The target is a protein containing a carboxymuconolactone decarboxylase-like domain. The site is a mostly helical surface that brings together an early stretch of the chain, a middle segment and the C-terminal end. The binder is a 125-residue nanobody, numbered sequentially rather than by an antibody convention. Every structure and binding outcome here is computed, not measured.

Target sequence: MIDNINSGLKHFSNLSGDYGAKALAPIKEHFPELAEYIMGNAYGDVFQRTTIAADWKEIVVISALISMGQFDQLGVHYVMALSVGMTVDQIKGILLHLVPCVGAPRVITAFNVLLATLEEIQ

Starting nanobody: QVQLQESGGGLVQAGGSLRLSCTTSGFKFRYNPMSWFRQAPGEEREFVGEIGIAADYTRYADSVKGRFTISRDNAKNTFYLQMNSLKTEDTAVYYCARGSLYTRPGYAVEYYSPWGQGTQVTVSS

Structure prediction before any mutation:
């Protein structure tokens, strides 16, 4: 429980750096129970399981976020995808394969987030 | 100005250990994969290993796997090559380089920029 929260914070920081810290800060400050739940359950447990490789996990999350139209969280997961060894052209490949499933407008929005993310981490 | 600087090279006996450092400046080191290459006289530069943006994501050439370890210290903008159980075949100039965020087929040198100046490692028998 507390060990999962601390492990989750470590894992999240390792994969996302300052980019993730900036995204987490307002949740951590104004809604600490939610931040602890996310860090403990997602990053401290599920995302550390080894049944599938880390890049597969990011493909799943990126696909799910785009399908739900939840673009605010994409930047962090693009950084995490890069951190676990994915490349920009592989991320673009994921986006392209999503077009038949979610339509071009959603994919264009997701790609614009990728461009913004890449600009920010330069 | 983007700069990479290797240090820690030298003469060591076979079976010994050596640790190389690559200090970087002028770019966001935290968000770049970083690689070690080596070049023996008359040979092309050979991929040694790579550390990903996340420090636990590493890859090594078969010839060094299990003997060499790459690590990074993002606070110091520095990454390292720990070389153990050194062999005379490891004698080379060792270079650090920044890898592209795009796919790097065959670890071809064109996917790496910039490069350090190199540091000599000599393993005597």
């Amino acid at each position: 429980m507390i060990d999962n929260i601390n492990s989750g914070l470590k894992h999240f920081s390792n994969l996302s750096g300052d980019y993730g810290a900036k995204a987490l800060a307002p949740i951590k400050e104004h809604f600490p129970e939610l931040a602890e739940y996310i860090m403990g359950n997602a990053y401290g447990d599920v995302f550390q399981r080894t049944t599938i490789a880390a890049d597969w996990k990011e493909i799943v999350v990126i696909s799910a976020l785009i399908s739900m139209g939840q673009f605010d969280q994409l930047g962090v997961h693009y950084v995490m995808a890069l951190s676990v060894g994915m490349t920009v052209d592989q991320i673009k490949g994921i986006l392209l394969h999503l077009v038949p499933c979610v339509g071009a407008p959603r994919v264009i929005t997701a790609f614009n987030v990728l461009l913004a993310t890449l600009e920010e981490i330069q | 100005q983007v700069q990479l600087q290797e240090s820690g090279g030298g003469l060591v006996q076979a079976g010994g250990s050596l640790r190389l450092s690559c200090t970087t400046s002028g770019f966001k080191f935290r968000y770049n994969p970083m690689s070690w290459f080596r070049q023996a006289p008359g040979e092309e530069r050979e991929f040694v290993g790579e550390i990903g943006i996340a420090a636990d994501y590493t890859r090594y050439a078969d010839s060094v796997k299990g003997r060499f370890t790459i690590s990074r210290d993002n606070a110091k903008n520095t990454f390292y090559l720990q070389m153990n159980s050194l062999k005379t075949e490891d004698t080379a100039v060792y270079y650090c380089a920044r890898g592209s965020l795009y796919t790097r087929p065959g670890y071809a040198v064109e996917y790496y920029s910039p490069w350090g100046q190199g540091t000599q490692v000599t393993v005597s028998s």

In the nanobody's CDR1 loop, K28 meets target E120, I121 and Q122, R30 hydrogen-bonds to the backbone of target S13 and N14, and Y31 reaches target D18, Y19, V79 and I121. In CDR2, I53, A54 and Y57 lie along target L82 to V84. In CDR3, L101, Y102 and T103 cover target T87 to D89. Each candidate is made by mutating the best nanobody so far, the incumbent, and is compared with it.

## Candidate 1: T103D

Predicted engagement of the target intensifies with T103D. The threonine hydrogen-bonds to target T87 and D89. Aspartate keeps the T87 bond and the backbone bond to D89, but its side chain now rests against D89 without bonding. That brings like charges together, so the gain is not obvious from the contacts; perhaps a carboxylate is a better acceptor for T87. This candidate becomes the incumbent.

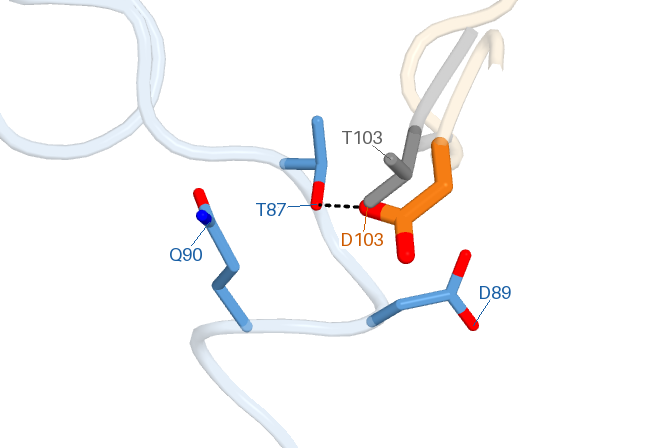
T103D beside target T87, D89 and Q90, with the old side chain gray, the new one orange and target residues blue. In every panel, a dashed line is a polar contact in that particular model; only those that persist from model to model count as bonds in the text.

## Candidate 2: A55Q and Y102N

The A55Q/Y102N variant is predicted to engage the target far less strongly than the incumbent. Binder position 55 only grazes target N14 either way. Y102 lies against target V88 and D89, whereas the smaller asparagine keeps only D89. Binder A54 also loses its backbone bond to target S83. Lost nonpolar contact is a plausible cause, though neither mutation is isolated.

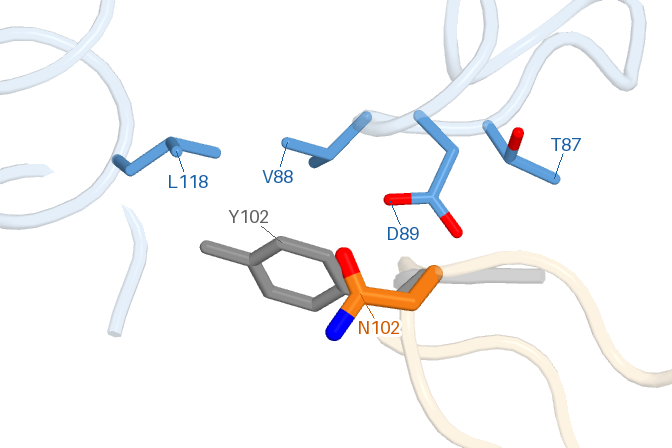
Y102N near target T87, V88, D89 and L118.

## Candidate 3: Y31R and A54E

The computed binding verdict on Y31R with A54E is much worse. In the incumbent, Y31 bonds to the backbone of target D18 and Y19 and leans on V79 and I121, while binder A54 sits against target S83. Long, charged side chains may suit neither spot, but the variant cannot be placed reliably, so its contacts are unknown.

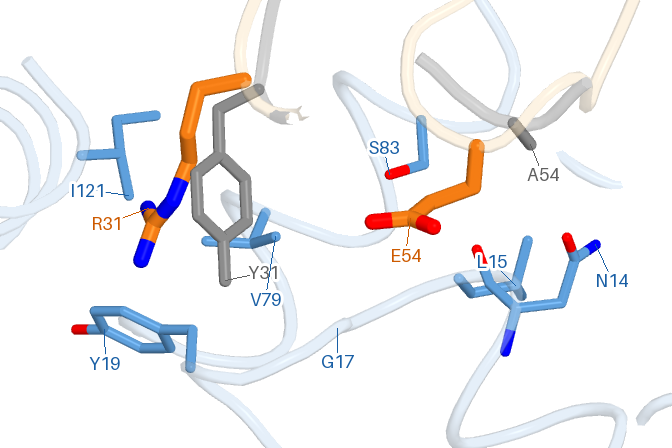
Y31R and A54E laid onto the incumbent's pose, near target Y19, V79, S83 and I121.

## Candidate 4: R30Y and Y31L

Following R30Y and Y31L, the modelled complex shows severely impaired binding. Both original CDR1 side chains hydrogen-bond to target backbone, R30 at S13 and N14, and Y31 at D18 and Y19. Leucine has no group that can do this, which may matter, but no dependable pose emerges to confirm it.

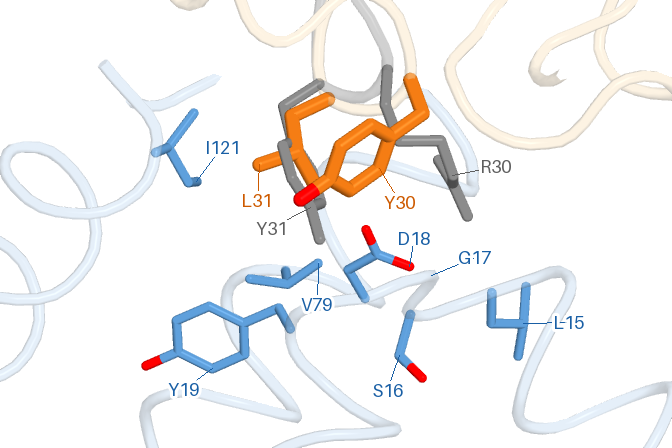
R30Y and Y31L near target G17, D18, Y19, V79 and I121.

## Candidate 5: D103T and V109E

D103T with V109E appears detrimental to predicted binding. The restored threonine only brushes target T87 and D89, without the aspartate's hydrogen bonds, and binder Y102 trades packing against D89 for a backbone bond. Binder position 109 makes no consistent contact before or after. The result agrees with candidate 1, although V109E could contribute indirectly.

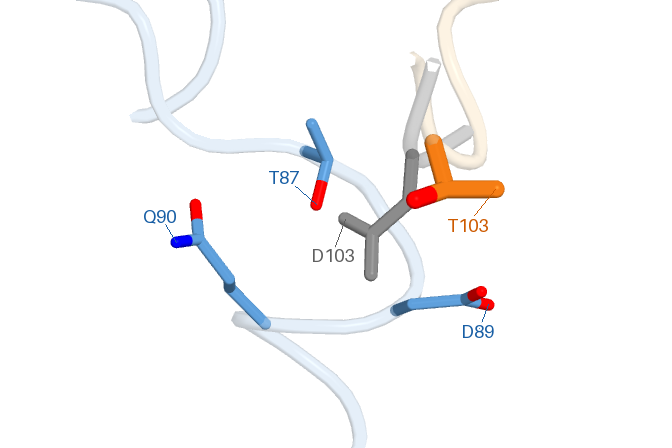
D103T beside target T87, D89 and Q90.

## Candidate 6: R30S and I53L

The R30S/I53L mutant is expected to bind far less avidly than the incumbent. Serine lacks the reach that takes R30 to target S13 and N14, and leucine shifts the branching of the side chain lying on target L82 and S83. The predicted placement is too uncertain to show which change matters.

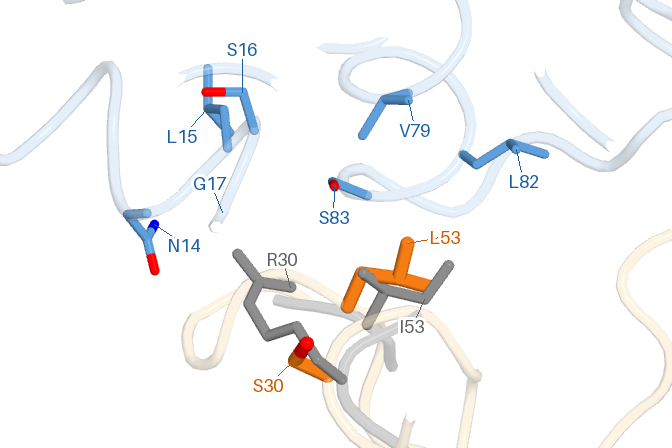
R30S and I53L near target N14, G17, L82 and S83.

## Candidate 7: K28E and Y31L

Predicted engagement wanes sharply with K28E and Y31L. The incumbent's K28 donates a hydrogen bond to the backbone of target E120 and runs along I121 and Q122. Glutamate reverses the charge and cannot donate that bond, while Y31L again removes the tyrosine hydroxyl. Either could be responsible, and there is no trustworthy pose to inspect.

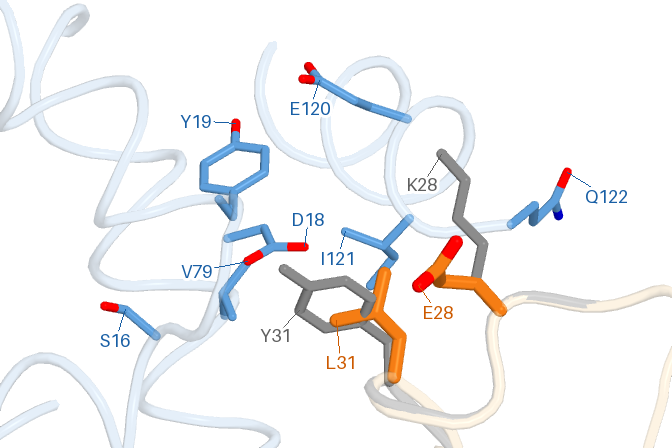
K28E and Y31L laid onto the incumbent's pose, near target D18, Y19, E120, I121 and Q122.

## Candidate 8: Y57K

The Y57K variant is predicted to engage the target about as strongly as the incumbent. Lysine touches target V84 as tyrosine does, probably through its hydrocarbon stem, suggesting that a ring is unnecessary here. Binder Y31 gains a bond to the backbone of target S16, while binder A54 loses packing against target S83 and binder D56 loses a bond to target N14. The mutation is not kept.

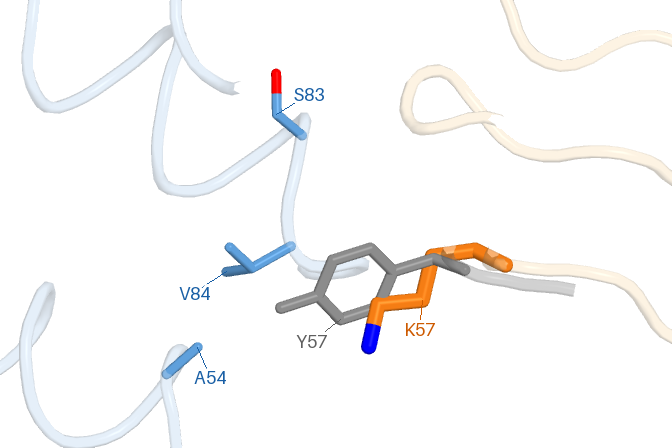
Y57K near the target's A54, S83 and V84.

## Candidate 9: K28F and Y57I

For K28F with Y57I, the computed verdict is much poorer binding. Phenylalanine cannot reproduce lysine's bond to target E120, whereas isoleucine could in principle still cover target V84. Since position 57 tolerates lysine, suspicion leans toward K28F, but the variant has no reliable pose and the effects cannot be separated.

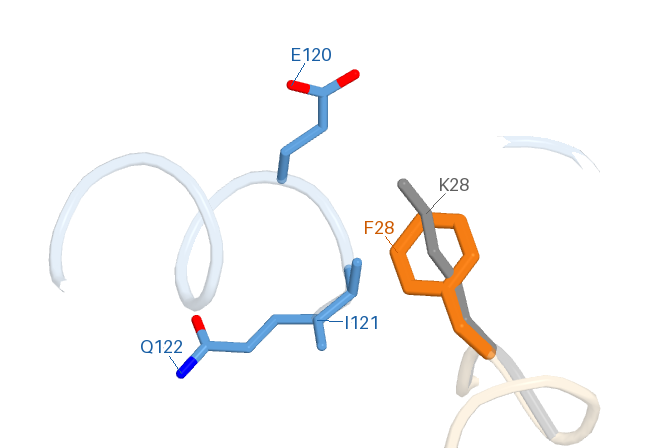
K28F laid onto the incumbent's pose, beside target E120, I121 and Q122.

## Candidate 10: Y57F and Y102L

Following Y57F and Y102L, predicted binding is greatly impaired. F57 retains contact with target V84 and adds the target's A54. L102 still meets target V88 but no longer D89. This mirrors candidate 2 and hints that tyrosine's value lies in spanning both residues, though Y57F may share the blame.

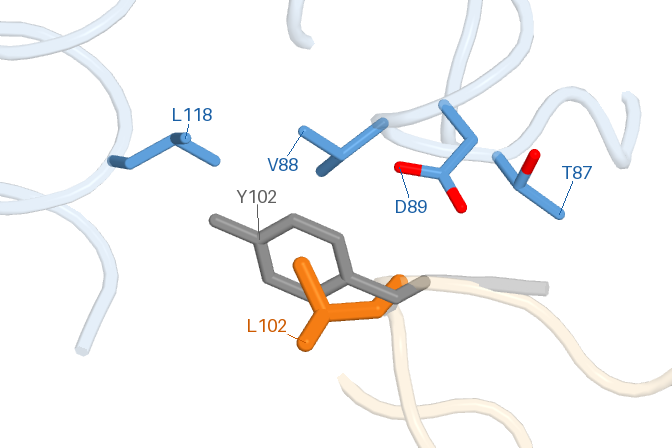
Y102L near target T87, V88, D89 and L118.

## Candidate 11: Y102E

Y102E appears highly detrimental to modelled binding. Glutamate touches target V88 and D89 just as tyrosine does, but puts a negative charge close to D89. This single mutation shows that reaching both residues is not enough. Repulsion and loss of the broad ring probably contribute; unlike binder D103, E102 has no hydrogen bond to offset the charge.

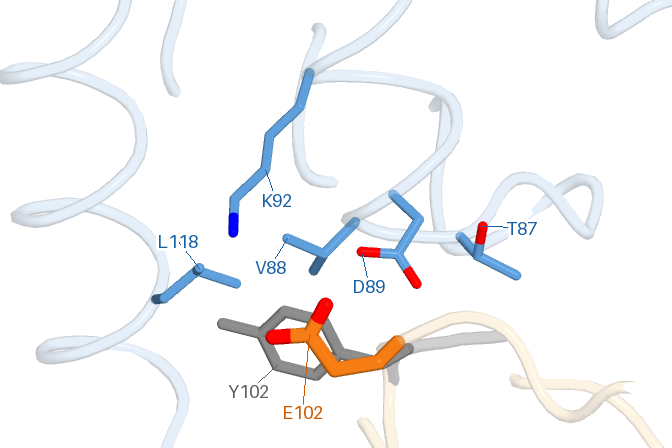
Y102E near target V88, D89, K92 and L118.

## Candidate 12: Y31H and L101I

The Y31H/L101I mutant is expected to bind much less avidly than the incumbent. Histidine touches target G17 and I121 but loses V79 and the bonds to D18 and Y19. I101 keeps leucine's backbone bond to target V88 and adds packing there, yet neighboring binder D103 loses its bonds to target T87 and D89. Both loops seem disturbed, so either mutation could be at fault.

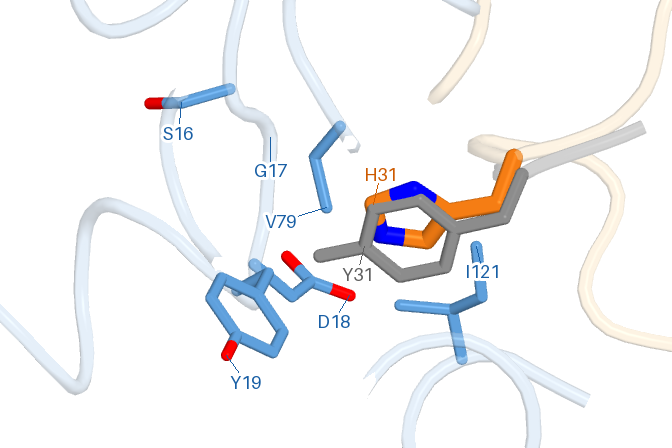
Y31H among target G17, D18, Y19, V79 and I121.

## Candidate 13: K28Y and A54Q

Modelled engagement falls steeply with K28Y and A54Q. The pair removes the amine that bonds to target E120 and lengthens a small side chain lying against target S83. Crowding is conceivable, but the complex is predicted too uncertainly to reveal new contacts.

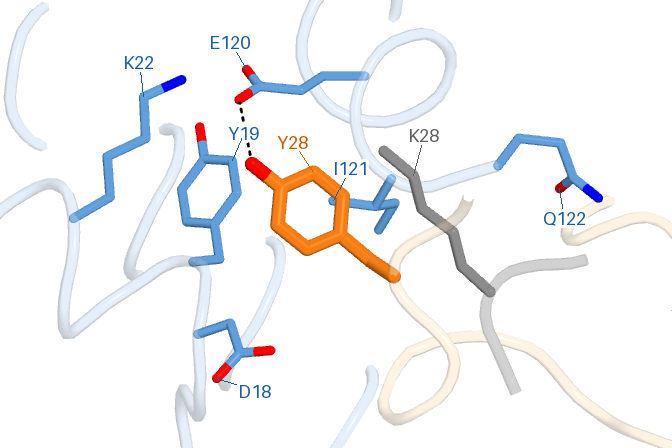
K28Y near target Y19, K22, E120, I121 and Q122.

## Candidate 14: D56S and D103Y

The D56S/D103Y variant is predicted to engage the target much more weakly than the incumbent. Serine drops D56's bond to target N14, and tyrosine merely skims target T87 and D89, where D103 hydrogen-bonds. Binder K28, Y31 and A54 also lose contacts, suggesting a shift across the interface that cannot be assigned to either mutation alone.

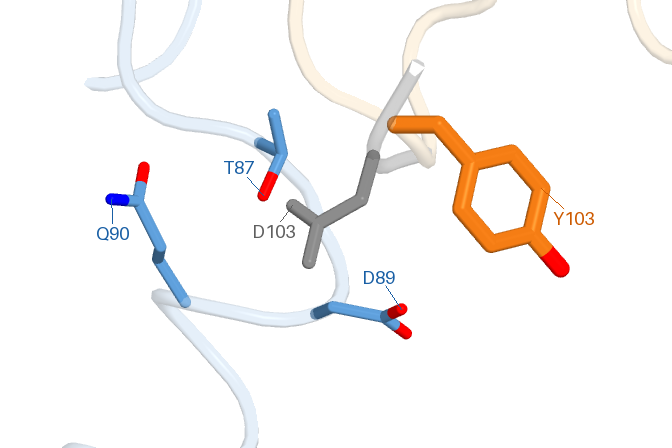
D103Y beside target T87, D89 and Q90.

## Candidate 15: N32H and A54S

The computed verdict on N32H with A54S is improved binding. N32 has no stable target contact, whereas histidine hydrogen-bonds to the backbone of target I121. S54 only brushes target N14 and S83, giving up alanine's backbone bond to S83, and binder D56 loses its bond to N14. Histidine's added reach is an attractive explanation, but it is not tested alone. Both mutations join T103D in the new incumbent.

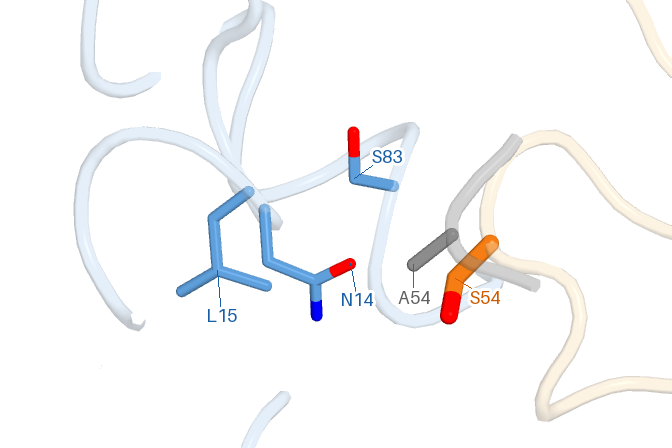
A54S near target N14, L15 and S83.

## Candidate 16: K28Y

Following K28Y alone, the modelled complex shows impaired binding. Tyrosine preserves the packing against target I121 and Q122 but not the bond to E120's backbone. Binder H32 also exchanges its bond to target I121 for contact with Q122. Packing alone seems unable to replace lysine's charged, hydrogen-bonding tip.

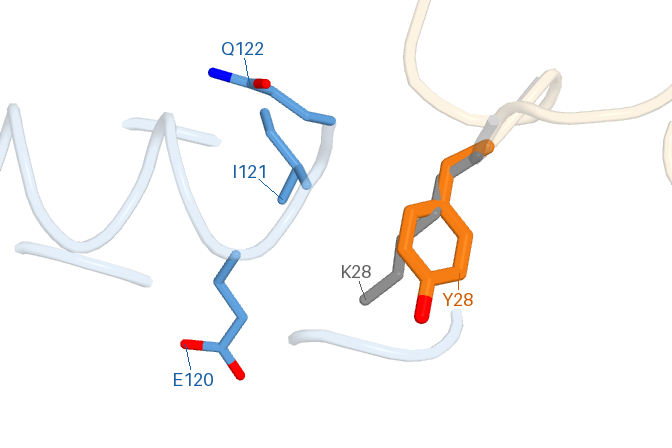
K28Y beside target E120, I121 and Q122.

## Candidate 17: R30Y

R30Y appears detrimental to predicted binding. Tyrosine keeps arginine's bonds to the backbone of target S13 and N14, and adds bonding and packing at G17. Binder S54 gains a backbone bond to target S83, while binder H32 loses its bond to target I121. These mostly richer contacts do not explain the decline.

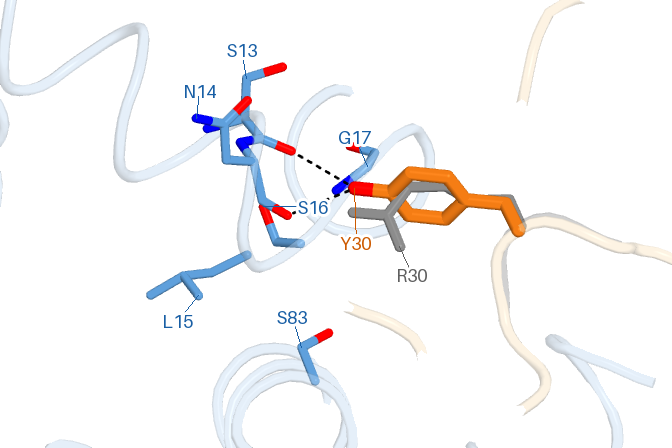
R30Y near target S13, N14, G17 and S83.

## Candidate 18: R30N and Y57L

The R30N/Y57L mutant is expected to bind more avidly than the incumbent. Asparagine gives up arginine's bonds to target S13 and N14 and makes no lasting contact, while leucine takes over tyrosine's place against target V84. A compact aliphatic group may suit that valine, but the contacts neither account for the gain nor separate the mutations. Both are kept.

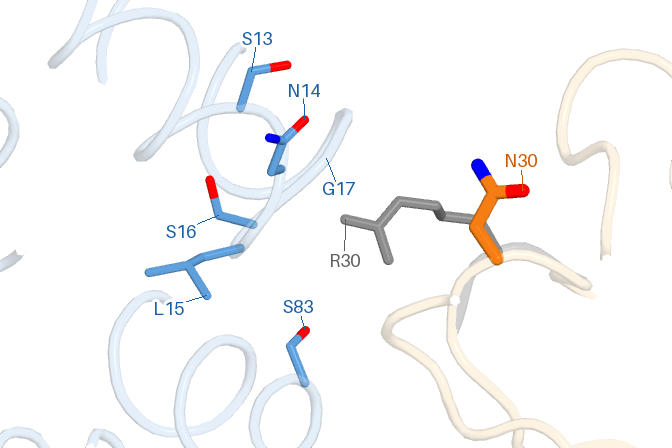
R30N near target S13, N14, G17 and S83.

## The resulting design

Candidate 18 is the best overall. It carries R30N, N32H, A54S, Y57L and T103D, has a confidently modelled interface, and is predicted to bind far better than the starting nanobody.

Final sequence: QVQLQESGGGLVQAGGSLRLSCTTSGFKFNYHPMSWFRQAPGEEREFVGEIGISADLTRYADSVKGRFTISRDNAKNTFYLQMNSLKTEDTAVYYCARGSLYDRPGYAVEYYSPWGQGTQVTVSS

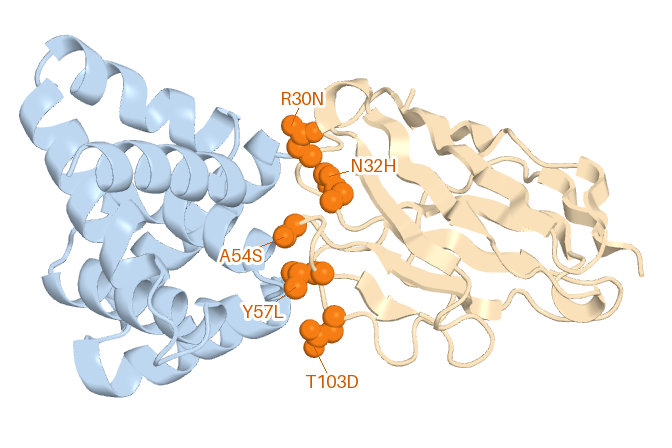
The whole final complex, with the target pale blue, the binder pale orange and side chains that differ from the start as orange spheres.

## What this target wants

In CDR1, the predictions favor side chains that combine packing with hydrogen bonds to target backbone. K28 bonds to target E120 and lies along I121 and Q122. Y31 bonds to target S16, D18 and Y19 while contacting Y19, V79 and I121. Every replacement of these two fares worse, although Y31 is only ever changed alongside another residue. H32 adds contact with target Q122 in the final model.

In CDR2, the favored design sets nonpolar I53 against target L82 and S83, and L57 against target V84, where a ring seems dispensable. Small residues appear to suit binder position 54.

In CDR3, the predictions favor L101's backbone bond to target V88, aromatic Y102 across target V88 and D89, and D103 bonded to target T87.

They argue against losing the lysine at binder position 28, replacing the tyrosines at 31 and 102, placing tyrosine at 30 and, more tentatively, lengthening the side chain at 54. Charge has to be judged position by position: near target D89, an acidic side chain is predicted to hurt at binder position 102 but to help at 103, where it has a hydrogen-bond partner.